Tuning a minibinder against the immunity protein Imm1

The starting design is a 93-residue minibinder that lays its first and fourth helices against Imm1, an immunity protein from Pseudonocardiaceae. The structures and binding effects described here may be plausible, but all are predictions, not measurements.

Target sequence: MHVDRLRRHAAGHADGEAIHRRCNAVVALSAWFDVVAEGPTIVRTAEELEVLLDQVADLEGPTIVELFVDGDLGRAVLDVGLHGAHGILYYAGGEHRDGTLSKAVDRVDVAPVLYYYMNNDREFPADAEVSVALVRAAAHQYMETGGDRPTAVDWQPRSGN

Starting binder: MFANIIQKLEFLIERLPREDGSFEEIAEELEDVKDSLGDEEITSDDAQEQVKDLKKKVDKLLDDNYPDYLLERIKDFLNVIEKFMEKFRLEFQ

Folding the sequences together gives this model.
Amino acid sequence: MHVDRLRRHAAGHADGEAIHRRCNAVVALSAWFDVVAEGPTIVRTAEELEVLLDQVADLEGPTIVELFVDGDLGRAVLDVGLHGAHGILYYAGGEHRDGTLSKAVDRVDVAPVLYYYMNNDREFPADAEVSVALVRAAAHQYMETGGDRPTAVDWQPRSGN
Amino acid sequence: MFANIIQKLEFLIERLPREDGSFEEIAEELEDVKDSLGDEEITSDDAQEQVKDLKKKVDKLLDDNYPDYLLERIKDFLNVIEKFMEKFRLEFQ
Repeated sequence: MHVDRLRRHAAGHADGEAIHRRCNAVVALSAWFDVVAEGPTIVRTAEELEVLLDQVADLEGPTIVELFVDGDLGRAVLDVGLHGAHGILYYAGGEHRDGTLSKAVDRVDVAPVLYYYMNNDREFPADAEVSVALVRAAAHQYMETGGDRPTAVDWQPRSGN
Repeated sequence: MFANIIQKLEFLIERLPREDGSFEEIAEELEDVKDSLGDEEITSDDAQEQVKDLKKKVDKLLDDNYPDYLLERIKDFLNVIEKFMEKFRLEFQ
């Protein structure tokens, strides 16, 4: 019984009922978005990911949650920004060490967009915003692949960085 | 108040590539900053100077075309720490 003492913070998760752990290939994510929390949010299922994304989307203003594969020192990161019907993605890791941003197919507005990340304002070019449906699909792909760059969106370099 | 910041610093330190001497130095200095936050010694002049100096080292690595998302995240949290240090200084003055 020694393995689960600090696992879930009793946030209403239904996935902790088994007496014996059954190994599943699904990775857990650590999610960072709340500077005053006591630690990262641990996401263990696709359903928990949806709850997290809804939670972030309900915050006031455009907000980023930063995702890592829990326990993975590979240093791959996915930043997921939620902004109403739109959002933004930043990925770094593997073959994309220099960082990459989501890229819109059509771009009308050239004004930069500000997102909030743990007491920091993060500025992104307007052509990095994509539909929220694609942003959410990409977050799920990141979890399902264990940290690979999602294919749900087109990507551009973080040029000018 | 600092619990999530401390855990994020631990997370970032753990991921720094220690085979590079510049990153090893950053990791060692971040451990010192983390310890100051845990001991609530963030208002000392030494702690403030240490954070300023560490931020300059990070900026230099970023300017030398060493763009790494870890360095950018470290800079973000050093900025947060500086904001809290200034807030605490003013409240204790």

Helix 1 covers the target's Trp32 and the loop that follows it. Helix 4 runs from the target's Val77 and Ala92 across to its Met118 and Asn119. Each candidate mutates the best binder so far, called the parent, and is compared with it.

The first candidate combines Glu14 to Tyr, Arg73 to Lys, Val80 to Ile and Phe84 to Met. Arg73 forms salt bridges with the target's Glu66 and Asp79, while the others make little or no contact. This binder is likely looser than the parent. It finds no reliable pose, so there are no contacts to explain why.

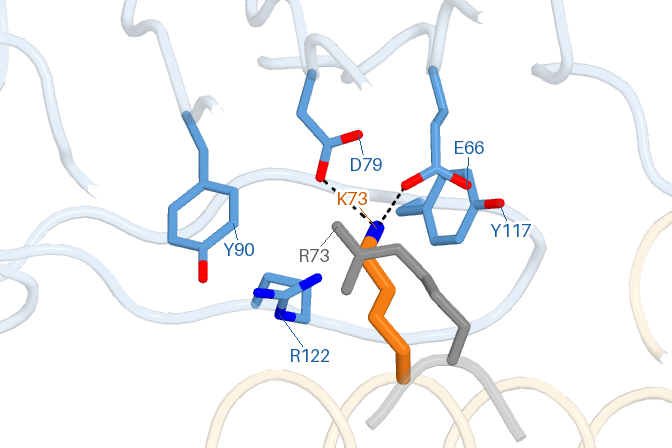
Arg73 to Lys near the target's Glu66, Asp79 and Arg122, with the old side chain gray, the new one orange and target residues blue. Throughout, dashed lines are the polar contacts of just the one model drawn; the text goes by what most predictions agree on, which may be fewer bonds.

Gln7 to Ile replaces a residue that rests on the target's Trp32 and hydrogen-bonds to its Glu38 backbone. The model suggests essentially no effect on binding. Isoleucine lies against Trp32, Glu38 and Gly39, perhaps making up in packing for the lost bond. The parent stays.

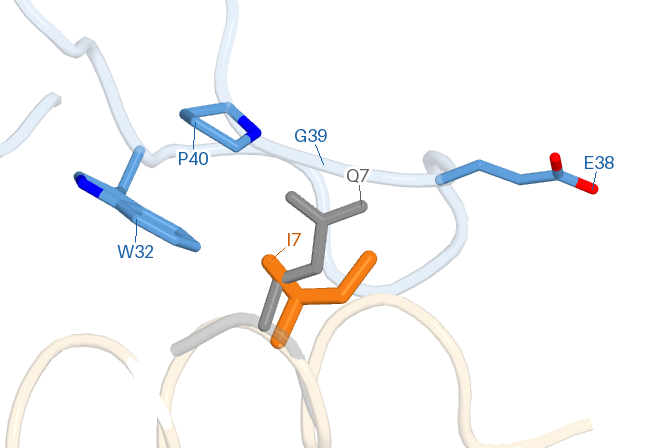
Gln7 to Ile beside the target's Trp32, Glu38 and Gly39.

Phe77 to Leu shrinks a side chain that leans on the target's Met118. The interaction is predicted to be preserved. Leucine makes no lasting contact, which suggests the ring contributes little here. The parent is again unchanged.

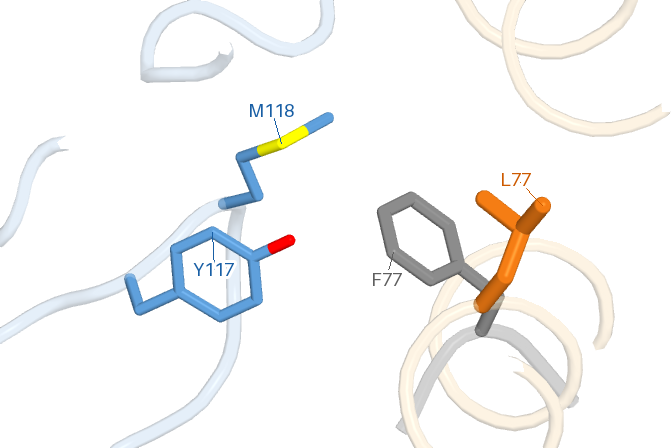
Phe77 to Leu near the target's Tyr117 and Met118.

Next, Gln7 to Lys is paired with Arg73 to Thr. Gln7 touches the target's Trp32 and Glu38, and Arg73, for all its salt bridges, sits close to the target's positive Arg122. The binder is likely tighter and becomes the parent. Lys7 keeps the glutamine's contacts, while Thr73 only grazes the target. Relief of charge repulsion may outweigh the lost bridges, though neither mutation is tested alone.

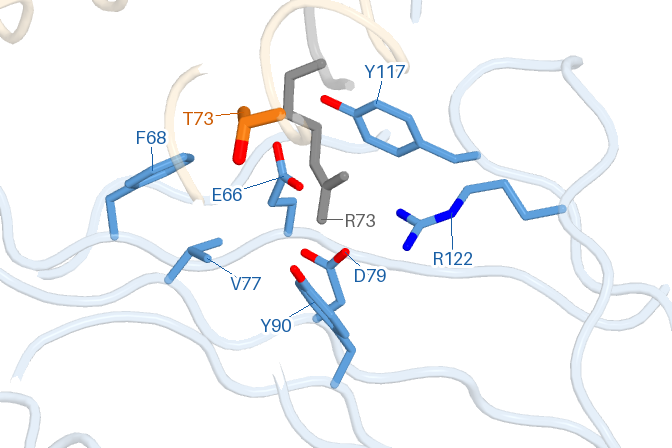
Arg73 to Thr among the target's Glu66, Phe68, Asp79 and Arg122.

Ile5 to Phe, Glu72 to Asp, Thr73 to Met and Val80 to Leu arrive together. On the target, Ile5 touches Val35, Glu72 pairs with Arg158, Thr73 brushes Glu66 and Phe68, and Val80 nestles against Tyr117, Met118 and Asn120. From what the model says, binding drops sharply. Asp72 keeps the salt bridge and Met73 reaches Phe68, but Phe5 hardly meets Val35 and Leu80 shifts to Asn119. The larger side chains may unseat the helices.

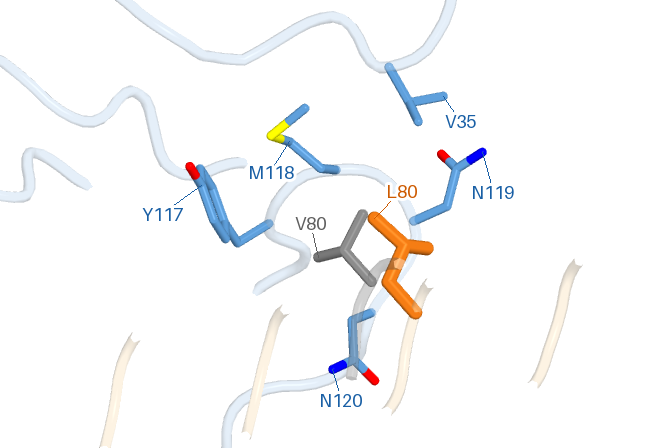
Val80 to Leu by the target's Tyr117, Met118, Asn119 and Asn120.

Tyr69 to Lys and Glu72 to Ala alter a ring lying on the target's Val77, Ala92 and Gly93, and the partner of its Arg158. The predicted interaction is greatly weakened. Lys69 moves toward the target's Gly74 and Arg75, and Ala72 cannot form the salt bridge. Adding positive charge and removing negative charge probably suits this arginine-rich surface poorly.

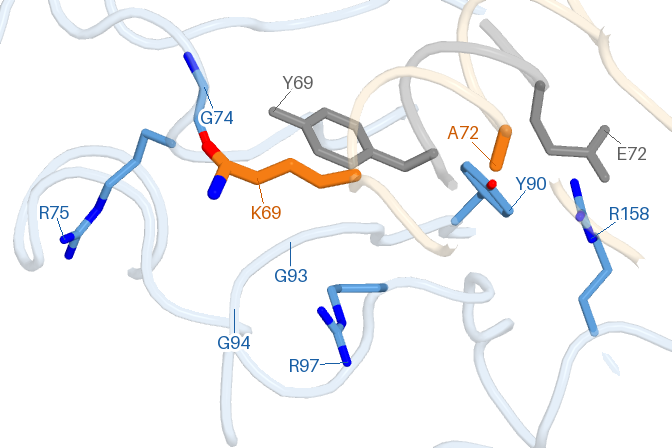
Tyr69 to Lys and Glu72 to Ala near the target's Arg75, Arg97 and Arg158.

Lys8 to Val changes a residue that lies along the target's Trp32, pairs with its Glu66 and hydrogen-bonds to its Tyr117. The binder is likely far looser, and no convincing pose emerges. Valine has neither the reach nor the charge for those polar contacts, so lysine appears to be an anchor.

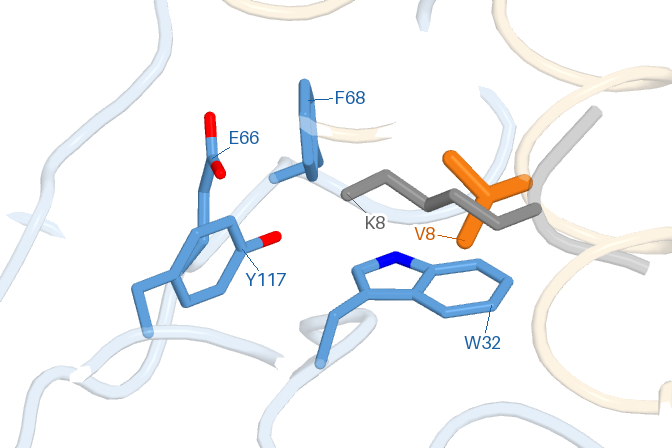
Lys8 to Val near the target's Trp32, Glu66 and Tyr117.

Another candidate carries Asn4 to Asp, Phe11 to Met, Lys83 to Gln and Phe84 to Met. Asn4 hydrogen-bonds to the target's backbone at Asp34 and Ala37, Phe11 covers its Trp32 and Phe68, Lys83 skims its Asn119 and Asn120, and Phe84 touches its Val35 and Val36. The model expects much weaker binding and cannot place the binder with confidence. Asp4 might be repelled by the target's acidic Asp34 and Glu38, but the cause is not isolated.

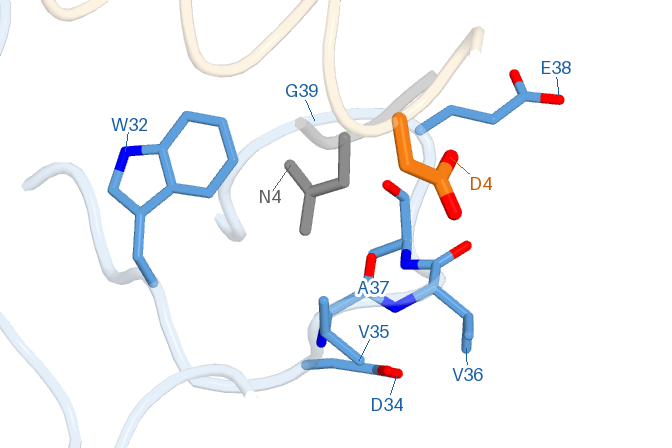
Asn4 to Asp beside the target's loop from Asp34 to Gly39.

Ile5 to Val, Phe11 to Asn, Asn79 to Tyr and Phe84 to Leu come next. Ile5 and Phe84 share the target's Val35, Phe11 sits on its Trp32 and Phe68, and Asn79 just reaches its Asn120. The interaction is predicted to weaken. Tyr79 settles on Asn120, but the other new residues make only glancing contact, so lost hydrophobic packing is a plausible cause.

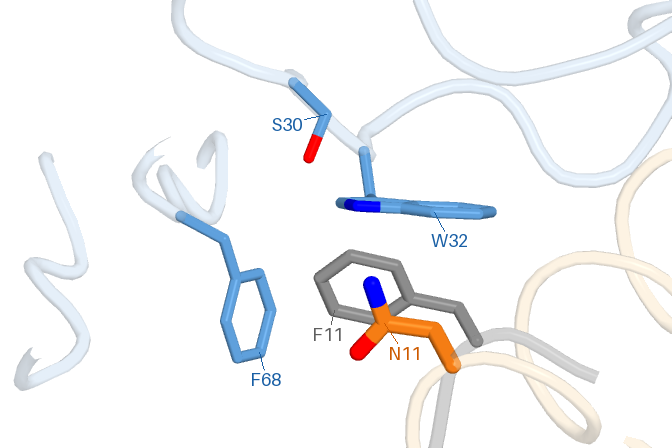
Phe11 to Asn near the target's Trp32 and Phe68.

Lys8 to Arg is combined with Tyr69 to Val. The lysine links the target's Trp32, Glu66 and Tyr117, and the tyrosine covers its Ala92 and neighbors. This binder is likely much looser. Arg8 keeps the salt bridge but loses the bond to Tyr117, and helix 1 gives up contacts with the target's Ala37 and Glu38. Val69 still touches Ala92, without tyrosine's hydrogen bonds. Either mutation could be responsible.

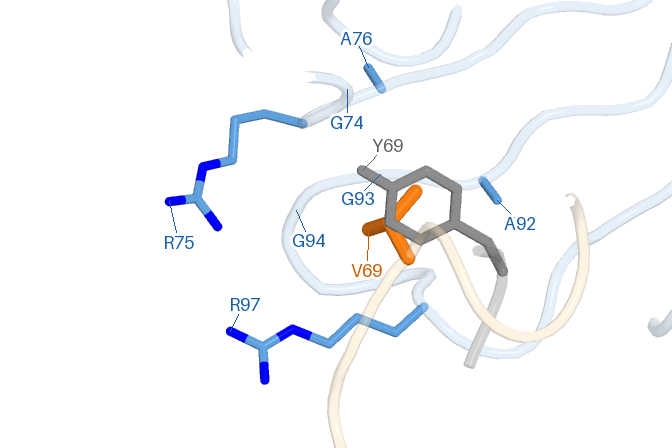
Tyr69 to Val near the target's Arg75, Ala92, Gly93 and Arg97.

Arg15 to Ala trims a side chain that touches the target's Phe68 and Leu73 and hydrogen-bonds to its backbone at Val69 and Asp72. According to the model, this enhances binding, and it is carried forward. Ala15 still meets Leu73, and the binder's Phe11 now joins it. Removing a bulky charged group may let the helix settle against this hydrophobic spot.

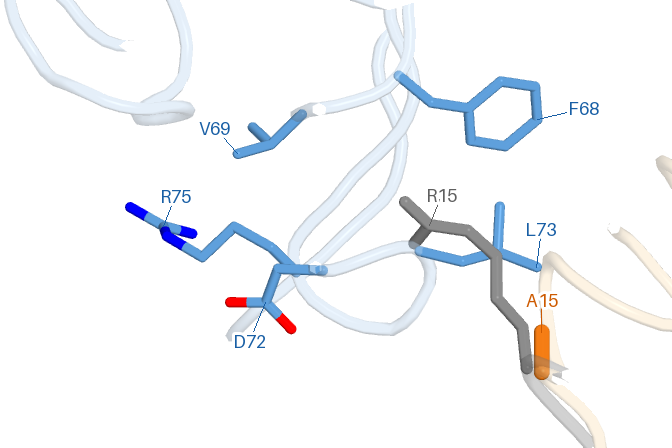
Arg15 to Ala by the target's Phe68, Asp72 and Leu73.

Leu70 to Ile reshapes a residue in faint contact with the target's Leu73. The computed interaction is weakened. Isoleucine loses even that touch, but so small a change hardly explains the result.

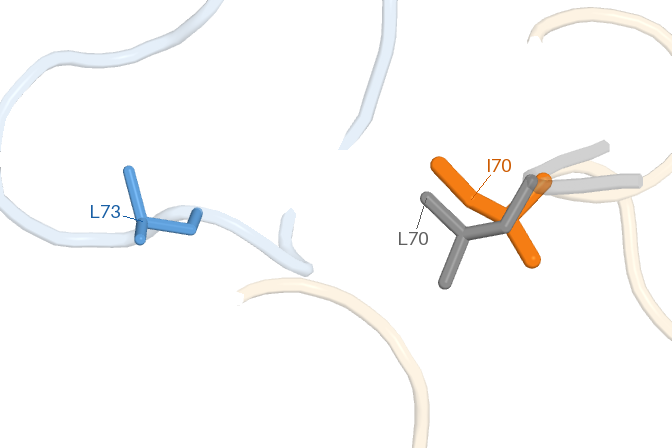
Leu70 to Ile near the target's Leu73.

Asn4 to Tyr enlarges the residue tucked against the target's Trp32, Ala37 and Gly39. The binder is likely looser. Tyrosine reaches the target's Val35 and Met118, but the backbone bond to Ala37 disappears, as does the bond from the binder's Lys8 to Tyr117. The ring seems to fit at its neighbors' expense.

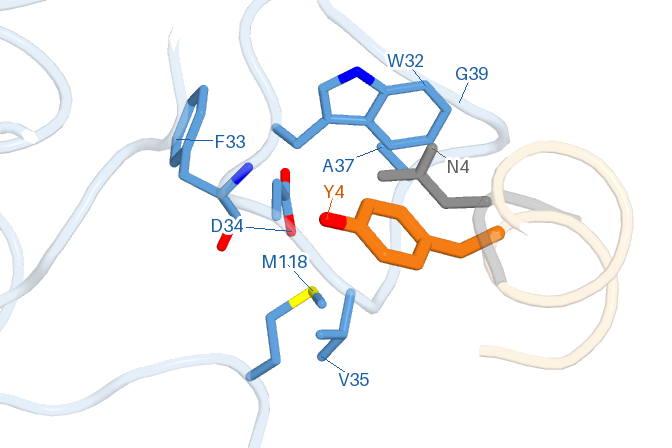
Asn4 to Tyr among the target's Trp32, Val35, Gly39 and Met118.

Phe84 to Asn removes the ring resting on the target's Val35 and Val36. The model predicts stronger binding, making this the parent. Asn84 hydrogen-bonds to the target's Asn119 and Met118 backbone. A small amide can satisfy polar groups that the ring cannot, which probably explains the gain.

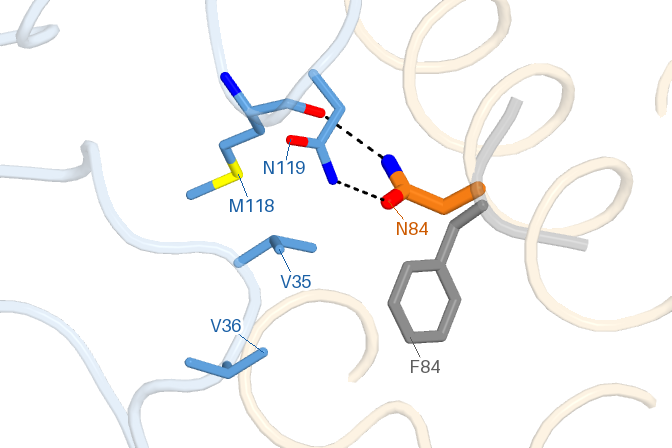
Phe84 to Asn near the target's Val35, Val36, Met118 and Asn119.

Ile5 to Phe now comes with Lys75 to Leu. Ile5 touches the target's Val35, while Lys75 has no stable contact. The modelled interaction is greatly weakened. Leu75 stays clear of the target, Phe5 only brushes Val35 and Met118, and the binder's Val80 and Asn84 lose their hold on Met118. Crowding by the ring would fit both Phe5 candidates, though neither isolates it.

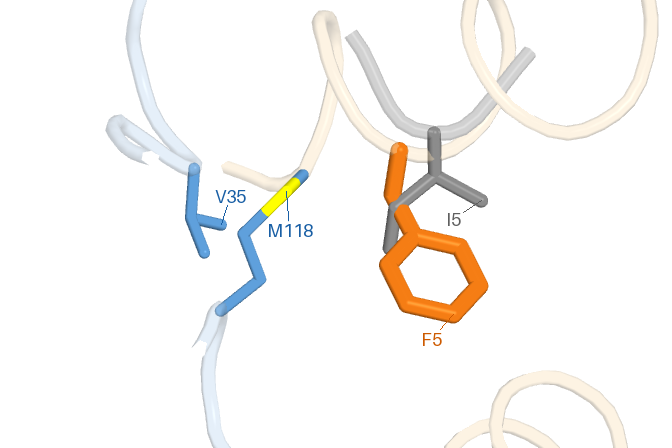
Ile5 to Phe near the target's Val35 and Met118.

Asn4 to Val, Phe11 to Leu, Arg18 to Lys and Tyr69 to Val are made together. Asn4 and Phe11 flank the target's Trp32, Arg18 is off the interface, and Tyr69 spans its Ala76, Ala92 and Arg97. The binder is likely tighter, and all four are kept. Val4 adds packing on the target's Val35 and Met118 while retaining the Ala37 backbone bond. Leu11 stays on Trp32, Val69 sits on Ala76 and Ala92, and the binder's Leu12 and Leu70 close on the target's Leu73. Compact hydrophobic residues may seat better, though none can be credited alone. Val69 is evidently tolerable here, casting suspicion on Arg8 in their earlier pairing.

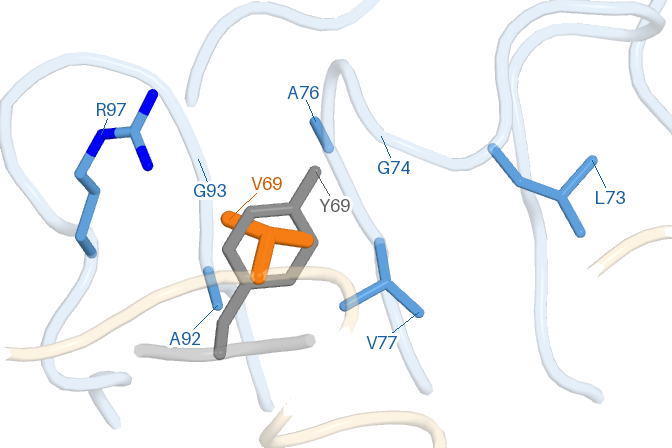
Tyr69 to Val near the target's Ala76, Val77, Ala92 and Arg97.

That candidate is the best overall, with a confidently modelled interface and predicted binding far stronger than the start's. It carries Val4, Lys7, Leu11, Ala15, Lys18, Val69, Thr73 and Asn84.

Final binder: MFAVIIKKLELLIEALPKEDGSFEEIAEELEDVKDSLGDEEITSDDAQEQVKDLKKKVDKLLDDNYPDVLLETIKDFLNVIEKNMEKFRLEFQ

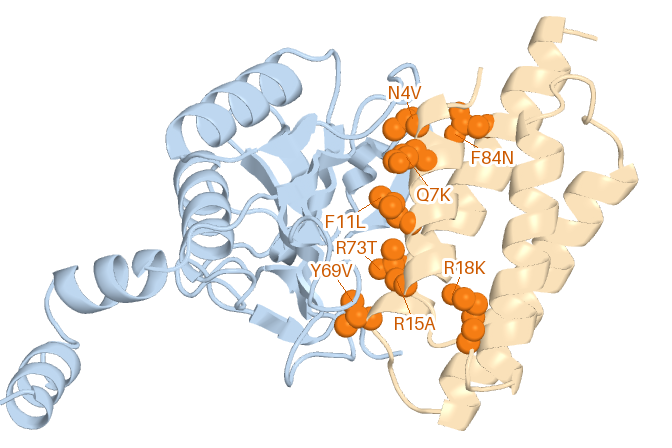
The final complex, with the target pale blue, the binder pale orange and side chains that differ from the start as orange spheres.

On helix 1, the predictions favor lysine at position 8, reaching the target's Glu66 and Tyr117, with modest hydrophobic residues at 4 and 11 around its Trp32 and a small one at 15. On helix 4, they favor valine at 69 and 80, leucine at 70, an acid at 72 facing the target's Arg158, a small neutral residue at 73 and asparagine at 84 for its Met118 and Asn119. Positions 7 and 77 look tolerant. The things to avoid are replacing Lys8 and putting a large ring at 4. On less direct evidence, the same goes for a ring at 5, an acid at 4, a polar residue at 11 and positive charge at 69 or 73.